# A helical minibinder against an I42 family protease inhibitor

The surface this binder covers, on a protease inhibitor I42 family protein from Anaerolineae, combines a short helical turn of isoleucine and threonines, a run of glutamates leading into a strand, and loops with exposed hydrophobic side chains. The structures and all effects on binding come from a model, with no experiment behind them.

Target: MKRTGLLFCLLLALAAVGCQSKAGQTILTEENNGQTITVAAGSEIVIKLEGNITTGYSWSVQDLDAQYLQQQGEEEYKSESDLIGAGGVSTFTFKAMQSGQTTLKMIYSRPFEKNTPPEKVFEISVDIQ

Starting binder, 88 residues: QDKKKLIKYLRKKIKIHFKQIKNYIKQIKYYMKKIKKELKKKNKNKKQKLKNIKNKLQKIKILKKDMIKTILELFKLMIEYFILVFIQ

Here is the predicted structure of the unmutated complex.
């Protein structure tokens, strides 16, 4: 039990460090929810979130401060397979515009139905250097 | 007793399938409205505009495929219900 708990903590730390894959681009997933992410000004943040549009739910940006983060293009959705009812991945790209601190909040909801509460929230703090 | 349970089961499944079809229609209308808005934008980047429209069309394609399957399943369920209630 103690050895498995220590190994789990080490894997979490390695996963957080491994979120950066390229110079000028930081790739995030749901594992980064609630984290503070440090990036350079002018770099891109790419967020990949699992979902399933056949359920009526989709990811969208709820809060974004355009002085600090600007979305690049629209969300791109890709199904995992051609099977009926298959889930997929939504990809959002943001550019870090200037030094400072900001937050980014995204929700998983049914956008065609107003007043439907979100099923999931993805929220990060972004420290732009 | 068993017939009563099967009738209740079929009615529940029929209701769920109607609700799901209604949801697909709402989703498709939503993406169609978004495409219409994209077509009206006076943006200079035609390549990005086309990409945005293609992304929405792909979502509609996924939803249409699942909606058609659901309609076919609903039709089968309605036939089963009719036979059970009016023939058996």
């Amino acid at each position: 039990m103690k050895r498995t708990g220590l190994l789990f903590c080490l894997l979490l730390a390695l996963a957080a460090v491994g979120c950066q894959s390229k110079a000028g681009q930081t790739i995030l997933t749901e594992e980064n929810n609630g984290q503070t992410i440090t990036v350079a000004a002018g770099s891109e943040i790419v967020i990949k979130l699992e979902g399933n549009i056949t359920t009526g739910y989709s990811w969208s940006v709820q809060d974004l401060d355009a002085q600090y983060l600007q979305q690049q293009g629209e969300e791109e959705y890709k199904s995992e397979s051609d099977l009926i009812g298959a889930g997929g991945v939504s990809t959002f790209t943001f550019k870090a515009m200037q030094s400072g601190q900001t937050t980014l909040k995204m929700i998983y909801s049914r956008p065609f139905e107003k007043n439907t509460p979100p099923e999931k929230v993805f929220e990060i703090s972004v420290d732009i250097q | 007793q068993d017939k009563k349970k099967l009738i209740k089961y079929l009615r529940k499944k029929i209701k769920i399938h109607f609700k799901q079809i209604k949801n697909y229609i709402k989703q498709i209308k939503y993406y169609m409205k978004k495409i219409k808005k994209e077509l009206k934008k006076k943006n200079k980047n035609k390549k990005q505009k086309l990409k945005n429209i293609k992304n929405k069309l792909q979502k509609i394609k996924i939803l249409k495929k699942d909606m058609i399957k659901t309609i076919l399943e609903l039709f089968k369920l309605m036939i089963e219900y009719f036979i059970l209630v009016f023939i058996q």

The binder's first helix lies against target T54, G56, P111 and F112. Its second covers target I53, Y77 and I84 and pairs lysines with target E74, E75 and E76. Each mutant is compared with the baseline, the best design up to that point.

## 1. Q27M+K56N+Q58N

Computed binding goes up with Q27M+K56N+Q58N, which becomes the baseline. Binder M27 gives up glutamine's hydrogen bond to the target G56 backbone but lies against T54, G56 and F112. N56 replaces a salt bridge to target E74 with a hydrogen bond, and N58 newly bonds to the target Y77 backbone. Their individual contributions cannot be separated.

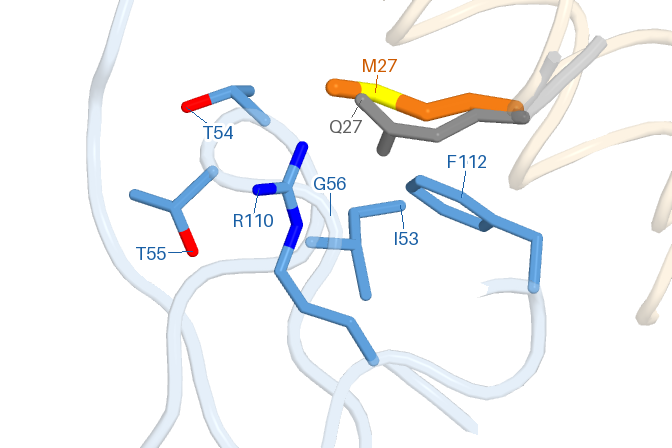
Q27M, with the old side chain gray, the new one orange, and target residues including T54, G56 and F112 blue. The close-ups each come from a single predicted structure, whose polar contacts are dashed; the text follows the consensus of the predictions, so the two can differ.

## 2. R11E

R11E is predicted to be harmless but brings no gain, so the baseline stays. Neither side chain at this first-helix position holds a contact with the target, which probably explains why the charge can be reversed.

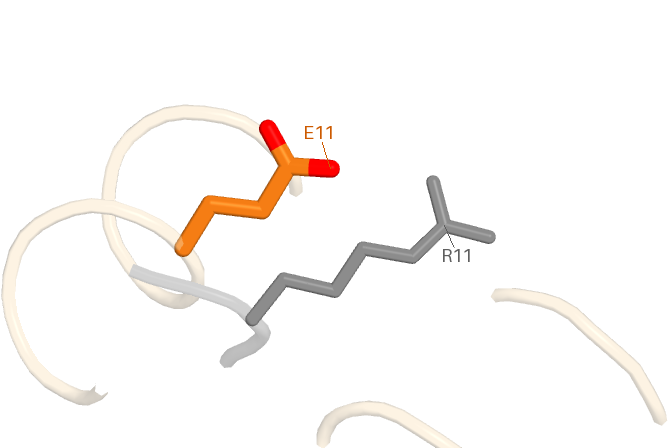
R11E, with no target residue near enough to draw.

## 3. Y24H

Y24H is strongly favored by the calculation and is carried forward. Tyrosine only grazes target T54, whereas histidine settles against it. Binder N23 gains packing and a backbone hydrogen bond at target T55, and M27 reaches target P111, although a few second-helix contacts disappear. The smaller ring may let the first helix seat more closely.

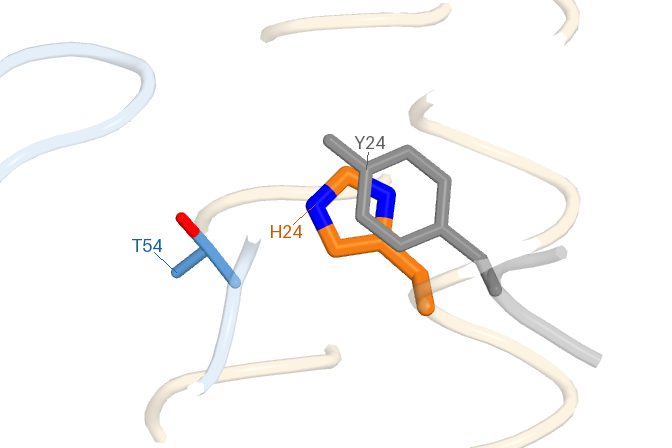
Y24H beside target T54.

## 4. M27K+N55S+I62M

Predicted affinity is far lower for M27K+N55S+I62M. Binder K27 hydrogen-bonds to target G56 and S58 but abandons methionine's packing against I53, P111 and F112. On the second helix, S55 bonds to target E75 and E76, while M62 loses target S79. The new polar contacts apparently cannot repay the lost hydrophobic ones.

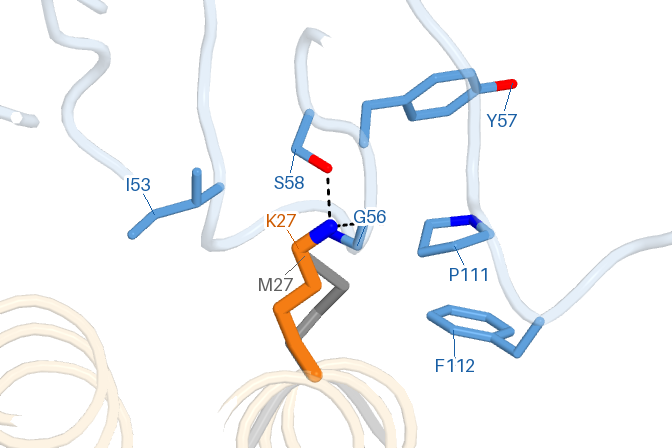
M27K among target I53, G56, S58, P111 and F112.

## 5. H24W+M27W+Y30V

H24W+M27W+Y30V is expected to hurt. The tryptophans bond to the target backbone at T54 and G56, and binder position 30 shifts from target P111 to F112. However, binder N23 leaves target T55, and K34 loses its salt bridge to target E74. Two bulky rings may displace the first helix.

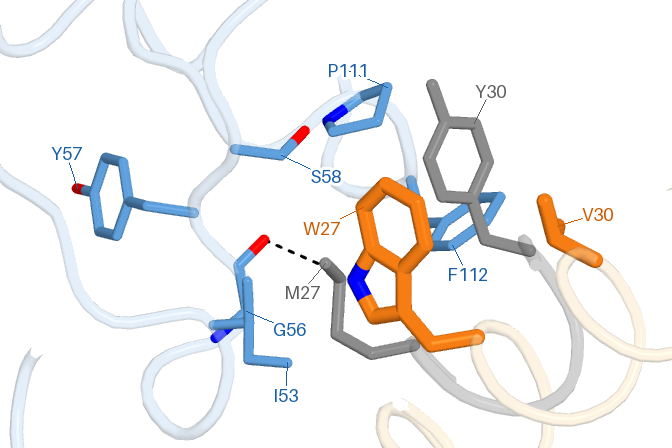
M27W+Y30V near target G56, S58, P111 and F112.

## 6. N23I+D66Q

Computed binding is about unchanged by N23I+D66Q, and the baseline stands. Binder I23 loses asparagine's bond to the target T55 backbone and only brushes the surface. Q66 preserves aspartate's contacts with target T54, I84 and G85. New hydrogen bonds from binder H24 and N56 may offset the loss.

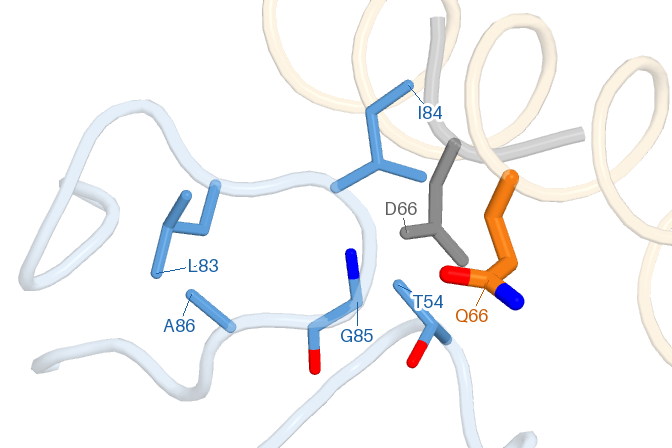
D66Q with target T54, I84 and G85.

## 7. N23R+K65R+D66L

The calculation disfavors N23R+K65R+D66L. Binder R23 brings its positive charge close to target R110, R65 trades a salt bridge with target D82 for a backbone hydrogen bond, and L66 keeps its packing but cannot bond to target G85. Any of these could contribute.

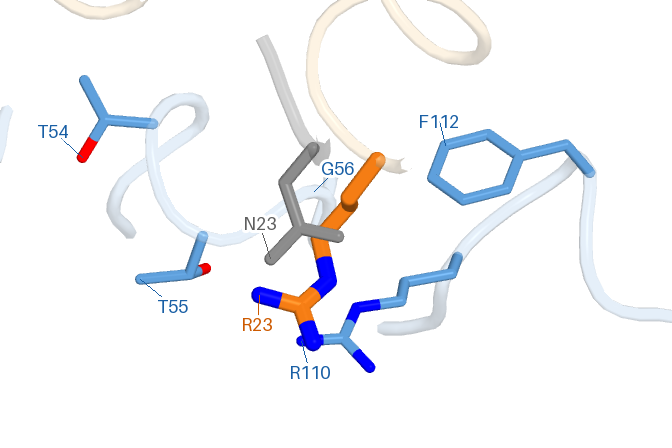
N23R near target T55, R110 and F112.

## 8. Y31A+L63F

Y31A+L63F is predicted to be very harmful. In the baseline, binder Y31 and L63 close on target I53 from different helices, with L63 also meeting T54. The mutant cannot be placed reliably, so its contacts are unknown. Trimming one side chain while enlarging the other plausibly spoils the fit around I53.

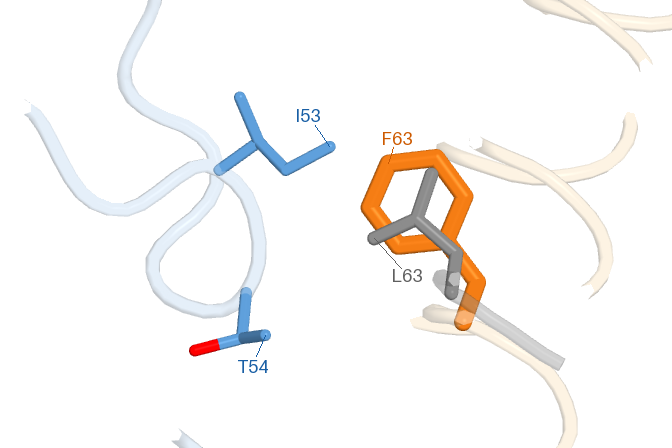
L63F with target I53 and T54.

## 9. Q20D+D66Q

With Q20D+D66Q, computed binding goes down. Binder D20 loses glutamine's light touch on target T54, I84 and G85, while Q66 keeps the G85 bond but leaves I84. Binder N23 also releases target T55. Since D66Q is tolerated in mutant 6, suspicion falls on the shorter, charged D20.

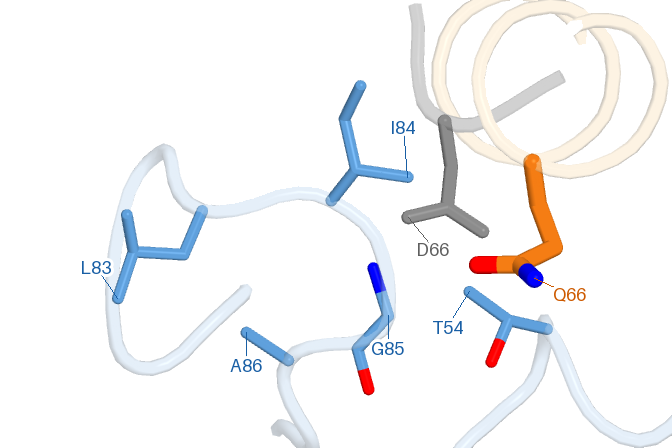
D66Q beside target T54 and the L83 to A86 segment.

## 10. N23I+E73L

N23I+E73L is expected to help and becomes the baseline. Binder I23 rests against target T55 without asparagine's hydrogen bond, and Q20 gains a bond to the target T54 backbone. Binder L73 has no stable contact, where glutamate skimmed target I84, and binder H24 and D66 each lose some packing. The contacts do not clearly explain the gain.

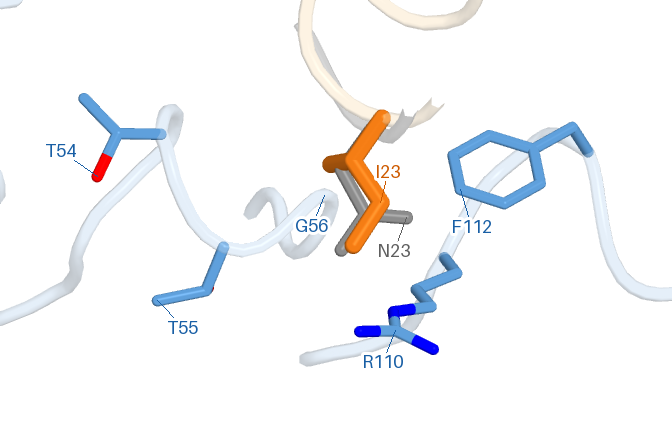
N23I near target T54, T55 and G56.

## 11. L57Q+K64E

Predicted affinity holds about level with L57Q+K64E, which is not kept. Neither second-helix position engages the target before or after, consistent with their tolerance of quite different chemistry.

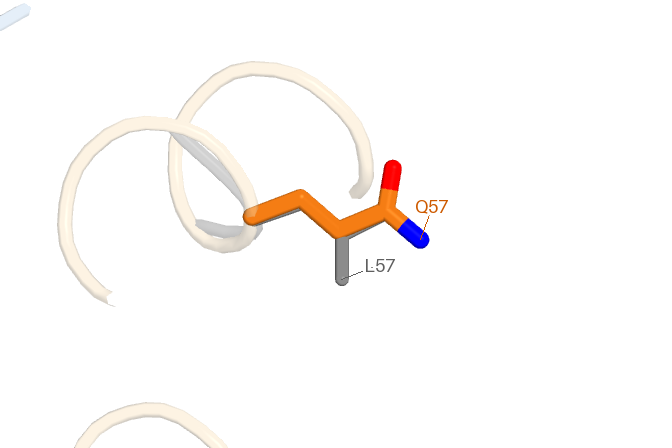
L57Q, with no target residue within drawing range.

## 12. D66Q

On its own, D66Q is predicted to be neutral, so aspartate stays. Glutamine retains target T54 and G85, adds packing against I84 and bonds to the L83 backbone. A richer set of contacts need not mean better computed binding, perhaps because ordering a longer side chain has a cost.

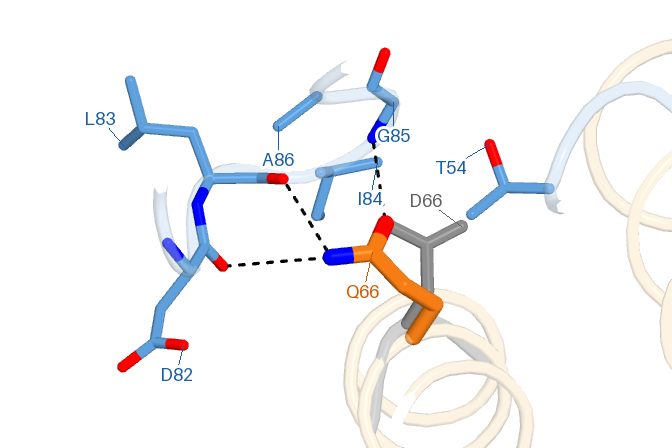
D66Q among target T54, L83, I84 and G85.

## 13. K26V+M27R+K51Y

K26V+M27R+K51Y lowers predicted affinity. Binder V26 still meets target F112, and R27 keeps methionine's partners while bonding to target S58. Y51 exchanges the salt bridge to target E76 for packing and a hydrogen bond. Binder Y30 and Y31 lose target P111 and I53, respectively. Charge on a hydrophobic patch and the missing ion pair are both plausible costs.

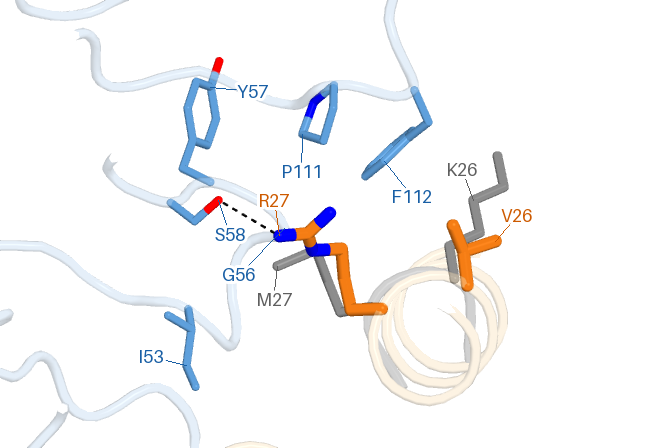
M27R+K26V near target S58, P111 and F112.

## 14. K5A

K5A makes essentially no difference to computed binding and is not retained. This position, early in the first helix, has no lasting target contact as either lysine or alanine.

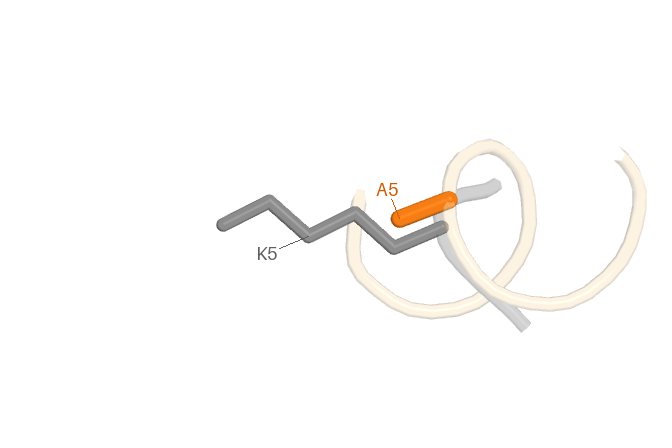
K5A, with no target residue close enough to show.

## 15. N58M+K59H+T70L

The calculation is indifferent to N58M+K59H+T70L, leaving the baseline in place. Binder M58 forfeits the bond to the target Y77 backbone. H59 keeps lysine's packing on target I53, E75 and Y77, with a hydrogen bond replacing the E75 salt bridge. L70 makes fuller contact with target I84, so gains and losses may cancel.

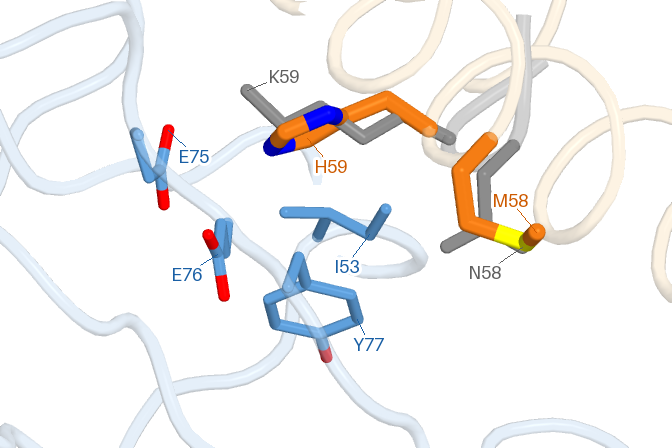
K59H+N58M with target I53, E75, E76 and Y77.

## 16. Y30W+K51G+L63H

Y30W+K51G+L63H is predicted to be harmful. Binder W30 stays on target P111, but G51 removes the salt bridge to target E76 and may weaken its helix. H63 bonds to the backbone of target I53, while binder Y31 loses its hold there. A polar ring may suit this hydrophobic spot less well than leucine.

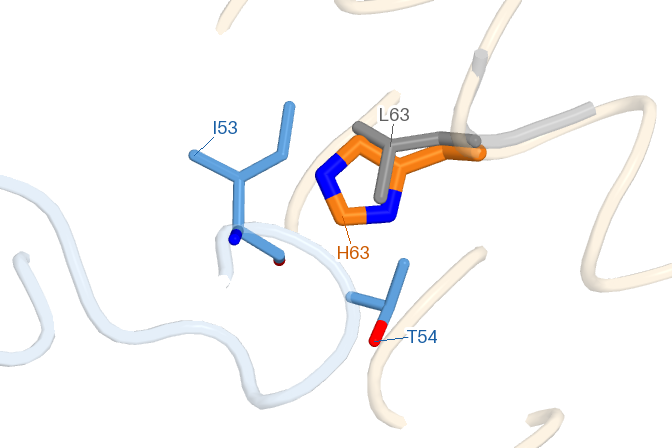
L63H beside target I53 and T54.

## 17. K34R+N58F+L63F

Computed binding falls sharply with K34R+N58F+L63F. Binder R34 pairs with target E75 as well as E74, and F58 swaps a backbone bond for packing at target Y77. F63 contacts target I53 and T54, but binder Y31 leaves I53 and K59 loses part of its grip on target E75. Both mutants containing L63F fare very poorly, suggesting crowding, though neither isolates it.

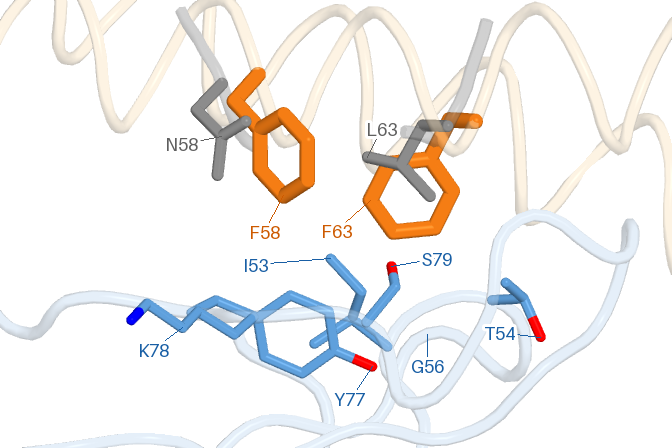
L63F+N58F near target I53, T54, Y77 and S79.

## What the target wants

The best design carries N23I+Y24H+Q27M+K56N+Q58N+E73L. Its predicted affinity is far higher than the starting binder's, and its interface is modelled with confidence.

Final binder: QDKKKLIKYLRKKIKIHFKQIKIHIKMIKYYMKKIKKELKKKNKNKKQKLKNIKNNLNKIKILKKDMIKTILLLFKLMIEYFILVFIQ

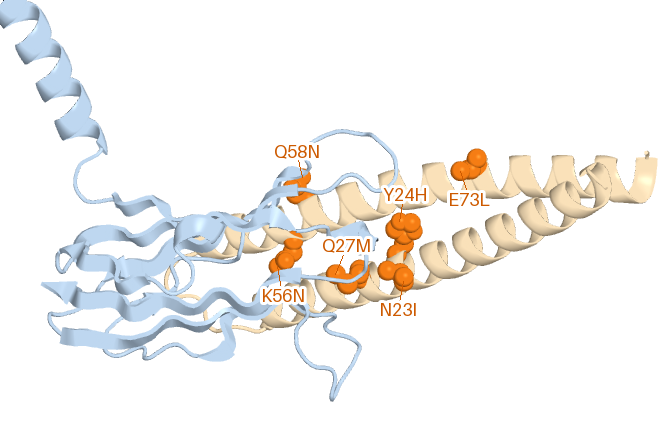
The final complex, with the target pale blue, the binder pale orange and side chains that differ from the start as orange spheres.

On the binder's first helix, the predictions favor histidine over tyrosine at 24, beside target T54. This is the only gain traced to a single mutation, although that packing does not persist in the final model. They also favor uncharged side chains nearby: Q20 bonding to the target T54 backbone, I23 on target T55, and M27 and Y30 over the target's P111 and F112 patch.

At the centre, the favored arrangement encloses target I53 with binder Y31, L63 and K59. Around it, binder K34, K51, K59 and K65 answer target E74, E76, E75 and D82, respectively, while binder I62 and K69 cover target Y77 and I84. Binder N58 and D66 bond to the target backbone, with glutamine serving about equally at 66.

The predictions argue against positive charge at binder 23 or 27, rings at 63, paired tryptophans at 24 and 27, aspartate at 20 and loss of K51, though each warning rests on combined mutations. Above all, extra hydrogen bonds do not appear to compensate for disturbed hydrophobic packing.